Side-chain swaps in a minibinder against a bacterial acyltransferase

The starting design was a 93-residue minibinder that laid its strands and adjoining loops against a helical face of 1-acyl-sn-glycerol-3-phosphate acyltransferase from Actinomycetota. All structures and effects on binding were computed, and none was tested by experiment.

Target sequence: MSDDEAGPSAKSTKYGAHRHSAPPTRAALALYAFVRAVLAGFSYLFWRLEVHGREHVPESGSFILAPIHRSNIDTVVVCTCTRRRMRYMGKDTMWKYRWSAWFFSSMGGYPVRRDVADREAMRLSLELAGGTEPIVMFPEGTRRSGPVLRAEDMHDGPAYVACKAGIPIVPVGIGGSEDAMPKGAKGIRPVKLAIDIGTPIHPPKSTTGRVSRRAVRDLTEELRAEIQVLFDRSQERVGKPNPPP

Starting binder sequence: MKVIRVDAEVPLSPENPGRTSAFRNREHDVYALVFQRPDHVDVRVRDFGRPPGAQVSSKKRVPIAEIRRGPVTVTLRDADGEYAYVVTLRAAR

Predicted structure:
């Protein structure tokens, strides 16, 4: 009983909010900018990536970038949406070694435990949302397949963070990435990719200070619909139109 | 002034609470997004056929009872007033 406060809470706090929510060092920002430039250049050359709607991305403050997820390469190509460092969820095992912990933290990563509702990952996301850097959150939770964002595949996490922190969500469609690297594939293919960035969706203002379950559910569905339109459009750009609804 | 029309057959059954339907005018590349609420729908328009700065930001609220009585026409205008988007809402079977 008395050890609960010395165990997971202490380790979660040490892992968590203070380290990952601190302002980035100049070295971390320089490394991020370099790695981003390499990945963006590769994406433009290898996938002939088109990016539309960059003017919609807020130039300052925190927001949630919420892309469709069909491929592992989605996490790479979304760096082209902005030059600002964005914060990404990563498996906690990536922080196992001192070298990898430093590298992934410099890239904006923060650790998430698998297999259970991770209250520390949610705490970290909320603390980051109170700061100045954008956060990437995939509302489908994992890679999905096919042309339709199904409502049952949508998670409330992004909408909850937006409502709680009072920050907007920027929906993003990504076309062609499932063909470039489908789930389970071991390699990448040089097919055309396109990104469409939507206008920010603002959470409702709370009148009670509490986050309404209805508001989160409504915002999640608005997000799904906006991403679906952007996904359909990005798929058209790459010559693989989604079927009409 | 230019007028763009979008027809929306919205599934308004109680089994669709909080669902959003999207309807496209393919000729002009305009979408109408219809968000179902408990007693009304919210209608928003996205115009991709124009420069990004010409987006329609407002929503229109239409009571579901009106849609059930017959087709309802809602007009949304862009910020400059150069375009009008006329969305015809009717209940799907």
């Amino acid at each position: 009983m008395s050890d609960d406060e010395a165990g997971p809470s202490a380790k979660s706090t040490k892992y968590g909010a203070h380290r990952h929510s601190a302002p980035p060092t100049r070295a971390a920002l320089a490394l991020y900018a370099f790695v981003r430039a390499v990945l963006a250049g590769f994406s433009y050359l290898f996938w002939r990536l088109e990016v539309h709607g960059r003017e919609h991305v807020p130039e300052s403050g925190s927001f949630i970038l919420a892309p469709i997820h069909r491929s592992n390469i989605d996490t790479v190509v979304v760096c082209t949406c902005t030059r600002r460092r964005m914060r990404y969820m990563g498996k906690d095992t990536m922080w196992k070694y001192r070298w990898s912990a430093w590298f992934f933290s410099s890239m904006g990563g923060y650790p998430v435990r698998r297999d259970v509702a991770d209250r520390e990952a949610m705490r970290l996301s909320l603390e980051l949302a109170g700061g100045t850097e954008p956060i990437v959150m995939f509302p489908e939770g994992t890679r999905r397949s096919g042309p339709v964002l199904r409502a049952e595949d949508m998670h409330d996490g992004p909408a909850y963070v937006a409502c709680k922190a009072g920050i907007p969500i920027v929906p993003v469609g990504i076309g062609g990435s499932e063909d470039a690297m489908p789930k389970g594939a071991k390699g990448i293919r040089p097919v055309k990719l396109a990104i469409d960035i939507g206008t920010p969706i603002h959470p409702p203002k709370s009148t009670t200070g509490r986050v309404s379950r209805r508001a989160v559910r409504d915002l999640t569905e608005e997000l799904r619909a906006e991403i679906q339109v952007l996904f359909d459009r990005s798929q058209e750009r790459v010559g693989k139109p989604n079927p009409p609804p | 002034m230019k007028v763009i029309r979008v027809d929306a057959e919205v599934p308004l059954s109680p089994e669709n609470p909080g669902r959003t339907s999207a309807f496209r005018n393919r000729e002009h590349d305009v979408y109408a997004l219809v968000f179902q609420r408990p007693d009304h729908v919210d209608v928003r328009v996205r115009d991709f056929g124009r420069p990004p700065g010409a987006q329609v930001s407002s929503k229109k609220r239409v009571p579901i009872a009106e849609i059930r009585r017959g087709p309802v026409t809602v007009t949304l205008r862009d910020a400059d007033g150069e375009y009008a988007y006329v969305v015809t809402l009717r209940a799907a079977r």

The binder's Thr20 hydrogen-bonded to the target helix, several binder arginines met the target's acidic Glu222 and Glu226, and the binder's Tyr31 and Phe48 covered the surface around target Val229 and Arg233. Each step altered the template, meaning the best design so far. Below, residues numbered above 93 are the target's, and the rest are the binder's unless stated.

1. The swap p.Thr20Ile replaced a strand 2 threonine that lay against Glu221 and Ala225, with backbone hydrogen bonds to Glu221 and Arg224 and another hydrogen bond to Glu221. With this swap, predicted affinity fell sharply, and the template was kept. The variant could not be placed reliably. Isoleucine is larger and lacks a hydroxyl, which probably suited this polar site poorly.

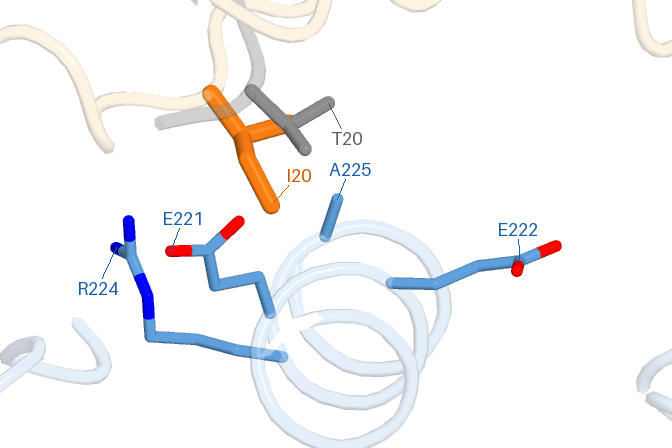
The p.Thr20Ile swap beside target Glu221, Arg224 and Ala225, with the old side chain gray, the new one orange and target residues blue. Only one of the repeated predictions is pictured each time, with dashes for its possible hydrogen bonds; the text counts only contacts that most of the models share.

2. This step paired p.Thr20Ile with p.Tyr83Arg, at a strand 7 position with no lasting target contact. The variant, set against the template, was a weaker predicted binder and was dropped. Ile20 still rested on Glu221 and Ala225 but lost all the threonine's hydrogen bonds, a likely cost, and Arg44 lost its salt bridge to Glu226. Arg83 found no stable partner, leaving the milder decline unexplained.

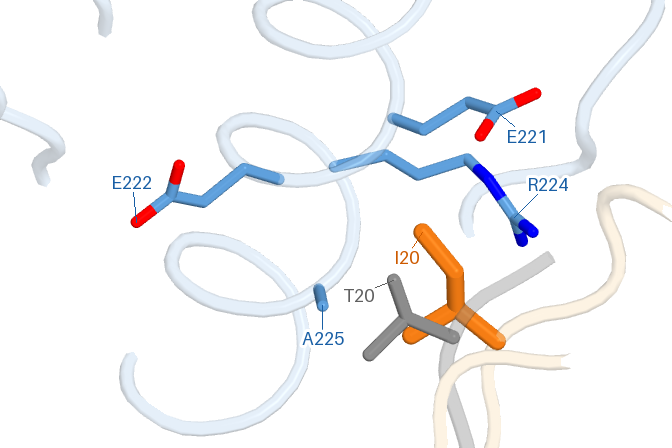
The p.Thr20Ile swap with target Glu221, Glu222, Arg224 and Ala225.

3. Next, p.Pro17Val changed a loop residue without a regular target partner, and p.Arg46Lys changed a strand 4 residue salt-bridged to Glu226. Modelled in complex with the target, the variant was seemingly a much stronger binder, and it became the template. Lys46 kept the bridge, lay against Glu226 and hydrogen-bonded to Thr199, while Pro52 gained contact with target His56. Val17 did not engage the target. This step alone could not divide the credit.

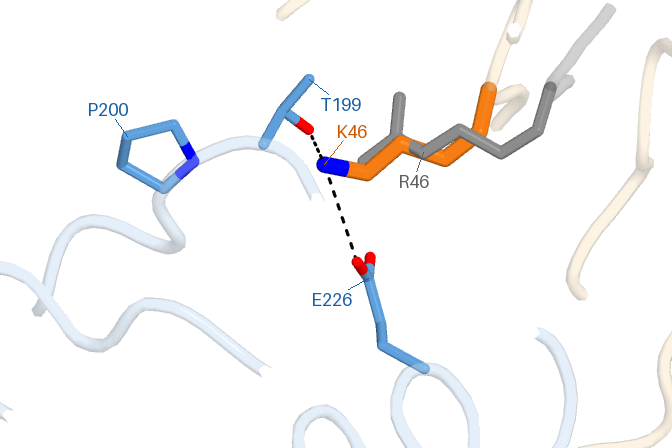
The p.Arg46Lys swap with target Thr199, Pro200 and Glu226.

4. The swaps p.Arg37Phe and p.Arg44Glu removed two positive charges. Loop residue Arg37 had paired with Asp218, near the like-charged Arg214, while Arg44 on strand 4 had touched Glu222 and paired with Glu226. With both changes, affinity was expected to drop steeply, and neither was kept. No dependable pose emerged. A glutamate facing two target glutamates may have been repelled, although its effect was not isolated.

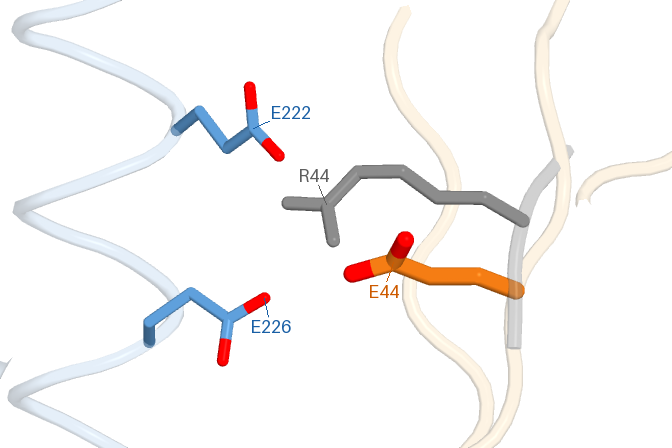
The p.Arg44Glu swap with target Glu222 and Glu226.

5. Here p.Asp29Pro replaced a loop residue salt-bridged to Arg233, and p.Phe35Arg replaced a strand 3 ring lying on Asp218 and Glu221. Set against the template, the variant was a far weaker predicted binder and was discarded. Pro29 touched Arg233, and Arg35 paired with Asp218 while resting on Glu221. Tyr31 traded Arg233 for Asp232 and Glu236, and Lys46 lost its bond to Thr199. The new salt bridge apparently could not offset this wider disturbance.

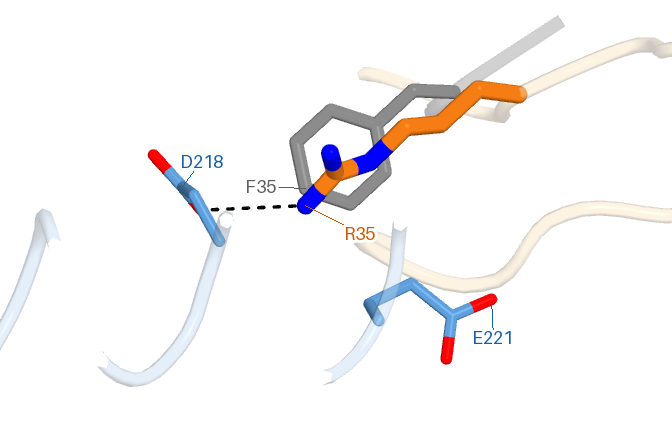
The p.Phe35Arg swap with target Asp218 and Glu221.

6. The single swap p.Arg44His changed the arginine that reached Glu222 and Glu226. The modelled variant seemed a much weaker binder, so Arg44 stayed. His44 only grazed those glutamates, and Pro52 lost target His56. A short, mostly neutral ring may have fitted the acidic patch badly, but the contacts did not show whether losing arginine or introducing histidine mattered more.

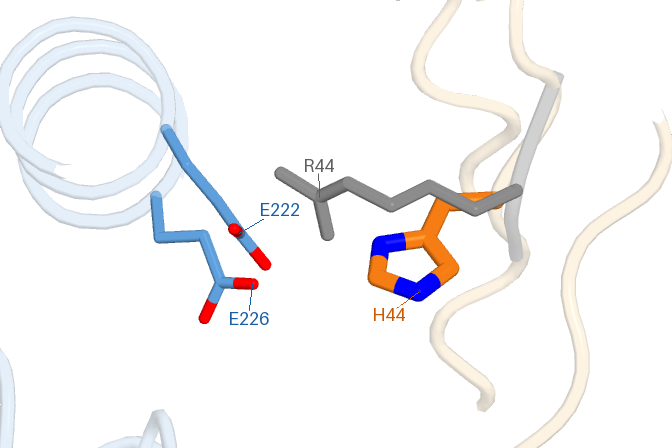
The p.Arg44His swap with target Glu222 and Glu226.

7. The swap p.Phe48Met replaced a loop ring seated on Val229, Leu230 and Arg233. With methionine there, predicted affinity decreased, and the template stood. Met48 retained Val229 and Arg233 but lost Leu230, suggesting that a slender chain covered this patch less fully than a broad ring.

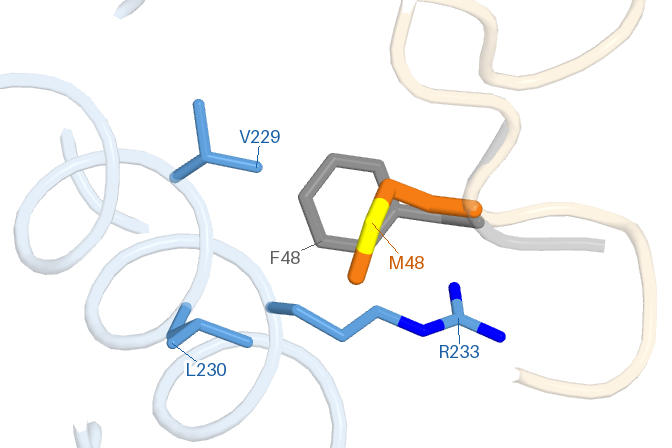
The p.Phe48Met swap with target Val229, Leu230 and Arg233, the old binder superposed on the new pose.

8. This step combined p.Tyr31Met and p.Phe35Arg, removing strand 3 rings that lay on Val229 and Arg233 and on Asp218 and Glu221, respectively. Compared with the template, the variant was a far weaker computed binder and was set aside. Its placement was uncertain. Loss of flat packing surface was a plausible cause, but this step did not separate the swaps.

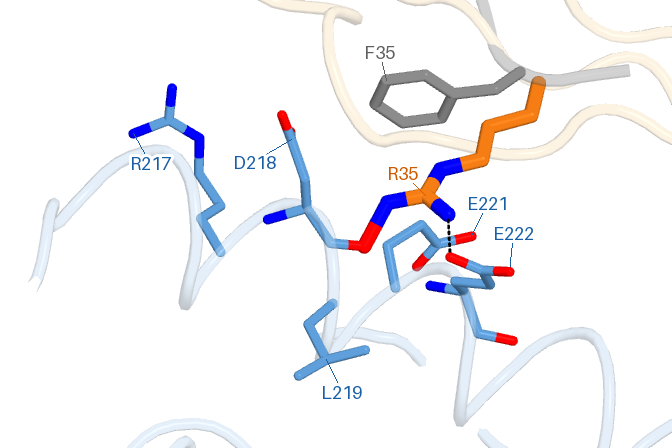
The p.Phe35Arg swap with target Arg217, Asp218, Glu221 and Glu222.

9. The swap p.Arg24Asn shortened a strand 2 residue that paired with Glu236 near Arg233, while p.Phe35Tyr added a hydroxyl to the ring over Asp218 and Glu221. In the modelled complex the variant seemed a weaker binder, and it was not retained. Asn24 had no lasting contact, whereas Tyr35 kept the packing and hydrogen-bonded to Asp218. The added bond brought no net benefit, and either swap could have carried the cost.

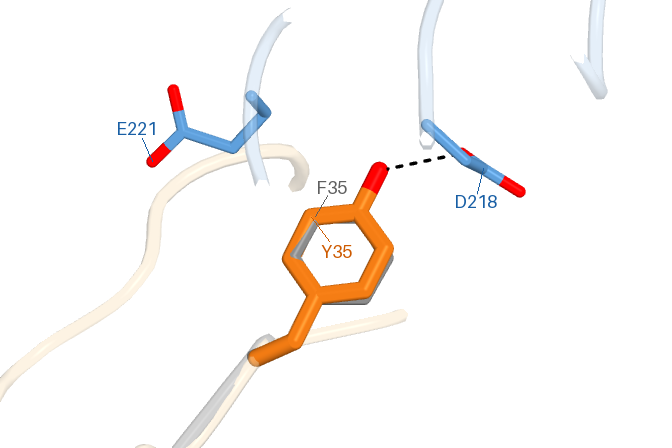
The p.Phe35Tyr swap with target Asp218 and Glu221.

10. The swap p.Phe48Ile put a branched side chain in place of the ring on Val229, Leu230 and Arg233. With this change, expected affinity fell greatly, and Phe48 remained. Like methionine, isoleucine missed Leu230. Tyr31 also lost its packing against Arg233, although Asp29 gained some there. Hydrophobicity without the ring's reach and shape was probably insufficient.

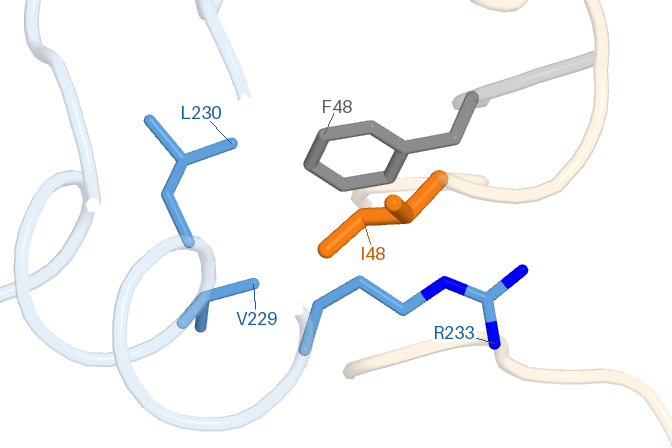
The p.Phe48Ile swap with target Val229, Leu230 and Arg233.

11. The swap p.Lys46Arg restored the original residue where lysine engaged Thr199 and Glu226. Set against the template, the variant was a roughly equivalent predicted binder, and Lys46 was kept. Arg46 held the packing and salt bridge at Glu226 without bonding to Thr199. Because Val17 remained, the gain in step 3 probably came mainly from p.Pro17Val. Contacts did not explain that gain, though removing proline may have relaxed the loop.

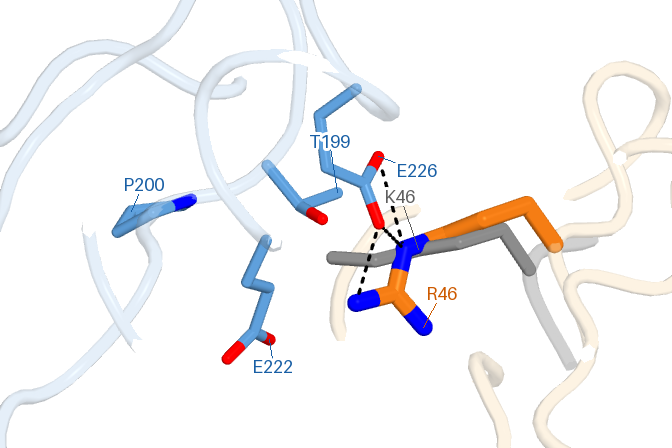
The p.Lys46Arg swap with target Thr199, Pro200, Glu222 and Glu226.

12. Here p.Asp29Arg reversed the charge paired with Arg233, and p.Phe35Met removed the ring on Asp218 and Glu221. Modelled with the target, the variant appeared a far weaker binder and was dropped. No trustworthy arrangement was found. Repulsion between Arg29 and Arg233, poorer packing by Met35, or both could have been responsible.

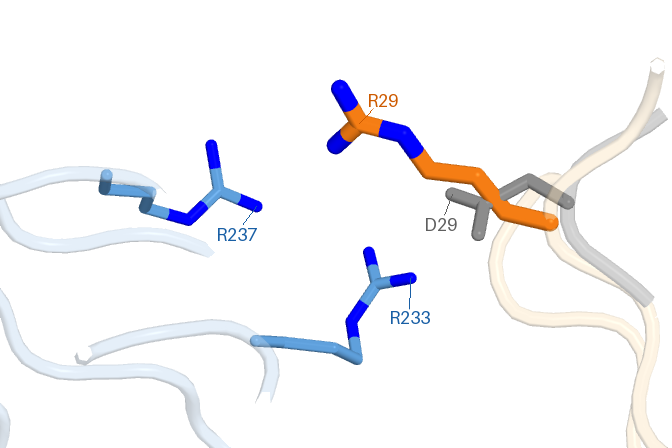
The p.Asp29Arg swap with target Arg233 and Arg237, the variant superposed on the earlier design's pose.

13. The swap p.Thr20Val exchanged the hydroxyl that bonded to Glu221 for a methyl group. With valine in place, predicted affinity decreased, and Thr20 stayed. Val20 preserved the backbone hydrogen bonds and the packing on Glu221 and Ala225, but lost the side-chain bond. Arg19 came near Glu221 and the like-charged Arg224, and Phe35 traded Asp218 for Glu222. Since valine and threonine are similar in shape, the hydroxyl itself probably mattered.

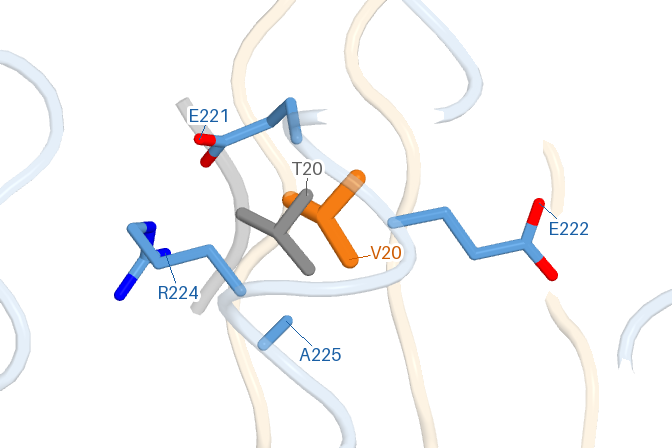
The p.Thr20Val swap with target Glu221, Glu222, Arg224 and Ala225.

14. The swap p.Arg24Gln neutralized the residue that paired with Glu236 and sat close to Arg233. Beside the template, the variant was about equal as a predicted binder, and Arg24 was retained. Gln24 made no persistent contact, so lost attraction and relieved repulsion may have cancelled. This cast suspicion on Tyr35 in step 9, although that step had placed asparagine at position 24.

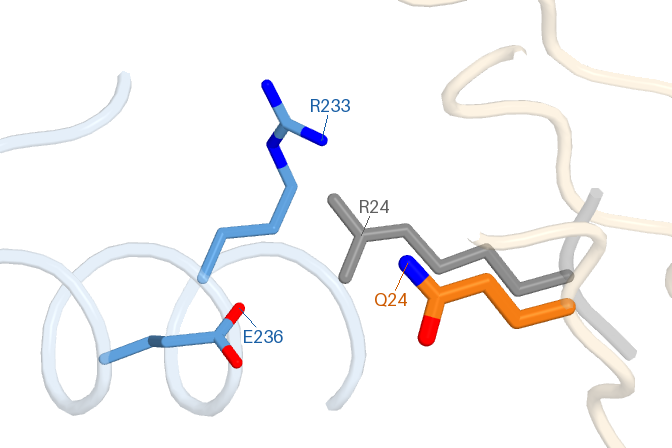
The p.Arg24Gln swap with target Arg233 and Glu236.

15. The swap p.Leu33Phe enlarged a strand 3 residue that only brushed Glu226 and Val229. Modelled in complex, the variant was seemingly a stronger binder and became the template. Phe33 lay against Ala225, Glu226 and Val229. Lys46 gained hydrogen bonds to the backbone of Thr199 and Pro200, and Phe48 exchanged Val229 for Gly198. The larger ring probably filled spare room between Tyr31 and Phe35, completing an aromatic row along the target helix.

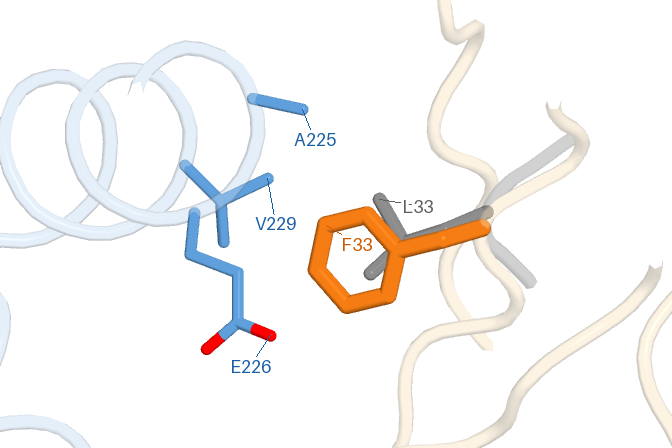
The p.Leu33Phe swap with target Ala225, Glu226 and Val229.

16. The swap p.Tyr31Met, now made alone, replaced the ring resting on Val229 and Arg233. With this swap, computed affinity fell sharply, and Tyr31 was kept. Met31 reached only Val229, while Phe48 returned from Gly198 to Val229. The flat ring had probably supported the long Arg233 side chain in a way methionine could not.

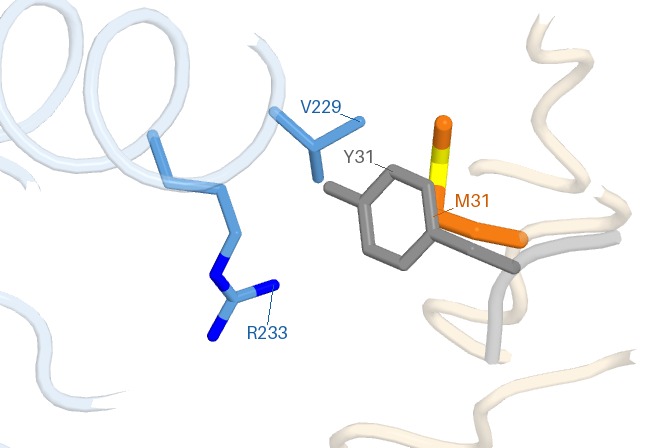
The p.Tyr31Met swap with target Val229 and Arg233.

17. The swaps p.Asp29Gln and p.Arg44Asn put neutral amides where Asp29 had paired with Arg233, and Arg44 with Glu222 and Glu226. Set against the template, the variant was a comparable predicted binder and was not adopted. Gln29 and Asn44 only skimmed Arg233 and Glu222, respectively, and Lys46 lost its bond to Pro200. However, His28 gained a backbone hydrogen bond to Arg233 and Phe48 regained Val229, perhaps in compensation. The salt bridges thus appeared dispensable here, so their loss alone was unlikely to explain the earlier declines at these positions.

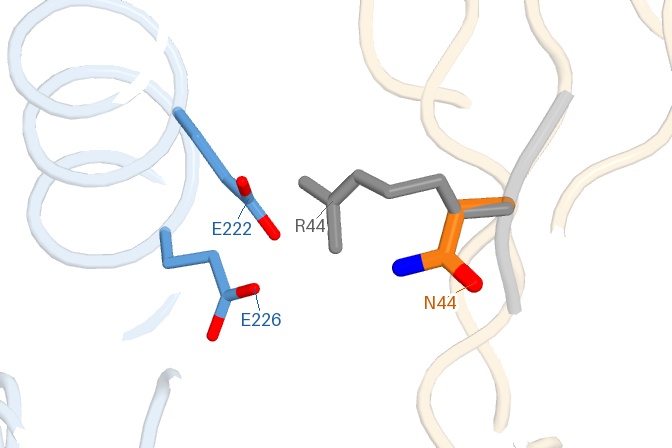
The p.Arg44Asn swap with target Glu222 and Glu226.

18. The swap p.Pro52Phe replaced a loop proline nestled against target His56 and Pro200. When modelled with the target, the variant seemed a much weaker binder, and the template stood. Its position could not be established with confidence. Phenylalanine may have been too bulky, or the loop may have needed proline's stiffness.

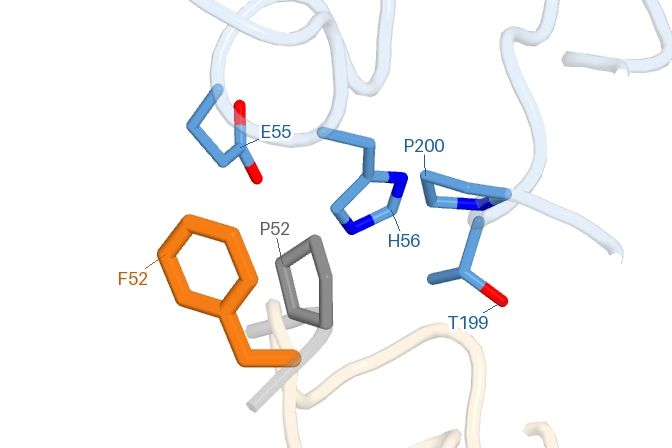
The p.Pro52Phe swap with target Glu55, His56, Thr199 and Pro200, the variant superposed on the earlier design's pose.

The best design overall was the template from step 15. It carried p.Pro17Val, p.Leu33Phe and p.Arg46Lys, and was predicted to bind far better than the starting design.

Final binder sequence: MKVIRVDAEVPLSPENVGRTSAFRNREHDVYAFVFQRPDHVDVRVKDFGRPPGAQVSSKKRVPIAEIRRGPVTVTLRDADGEYAYVVTLRAAR

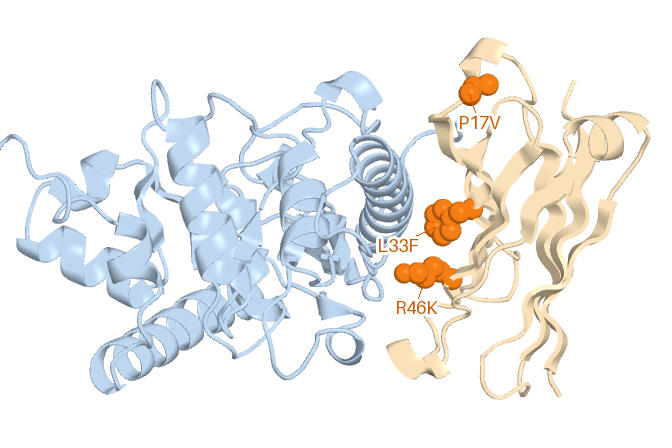
The whole final complex, with the target pale blue, the binder pale orange and side chains that differ from the start as orange spheres.

Against this target, the predictions favored aromatic rings along the helix from Asp218 to Arg233: Phe35 on Asp218 and Glu221, Phe33 on Ala225, Glu226 and Val229, Tyr31 on Val229 and Arg233, and Phe48 reaching Leu230. The case for Phe35 was least direct, since it was changed only in pairs. They also favored a small, hydrogen-bonding threonine at binder position 20, proline at 52, and valine over proline at 17. Either lysine or arginine served at 46, facing Glu226, while the salt bridges from 24, 29 and 44 could give way to certain neutral amides.

The predictions disfavored aliphatic replacements for Thr20, Tyr31 or Phe48, histidine at 44 and phenylalanine at 52. With less certainty, because the swaps came in pairs, they also argued against proline at 29 and against placing like charges opposite the target's Arg233 or its Glu222 and Glu226.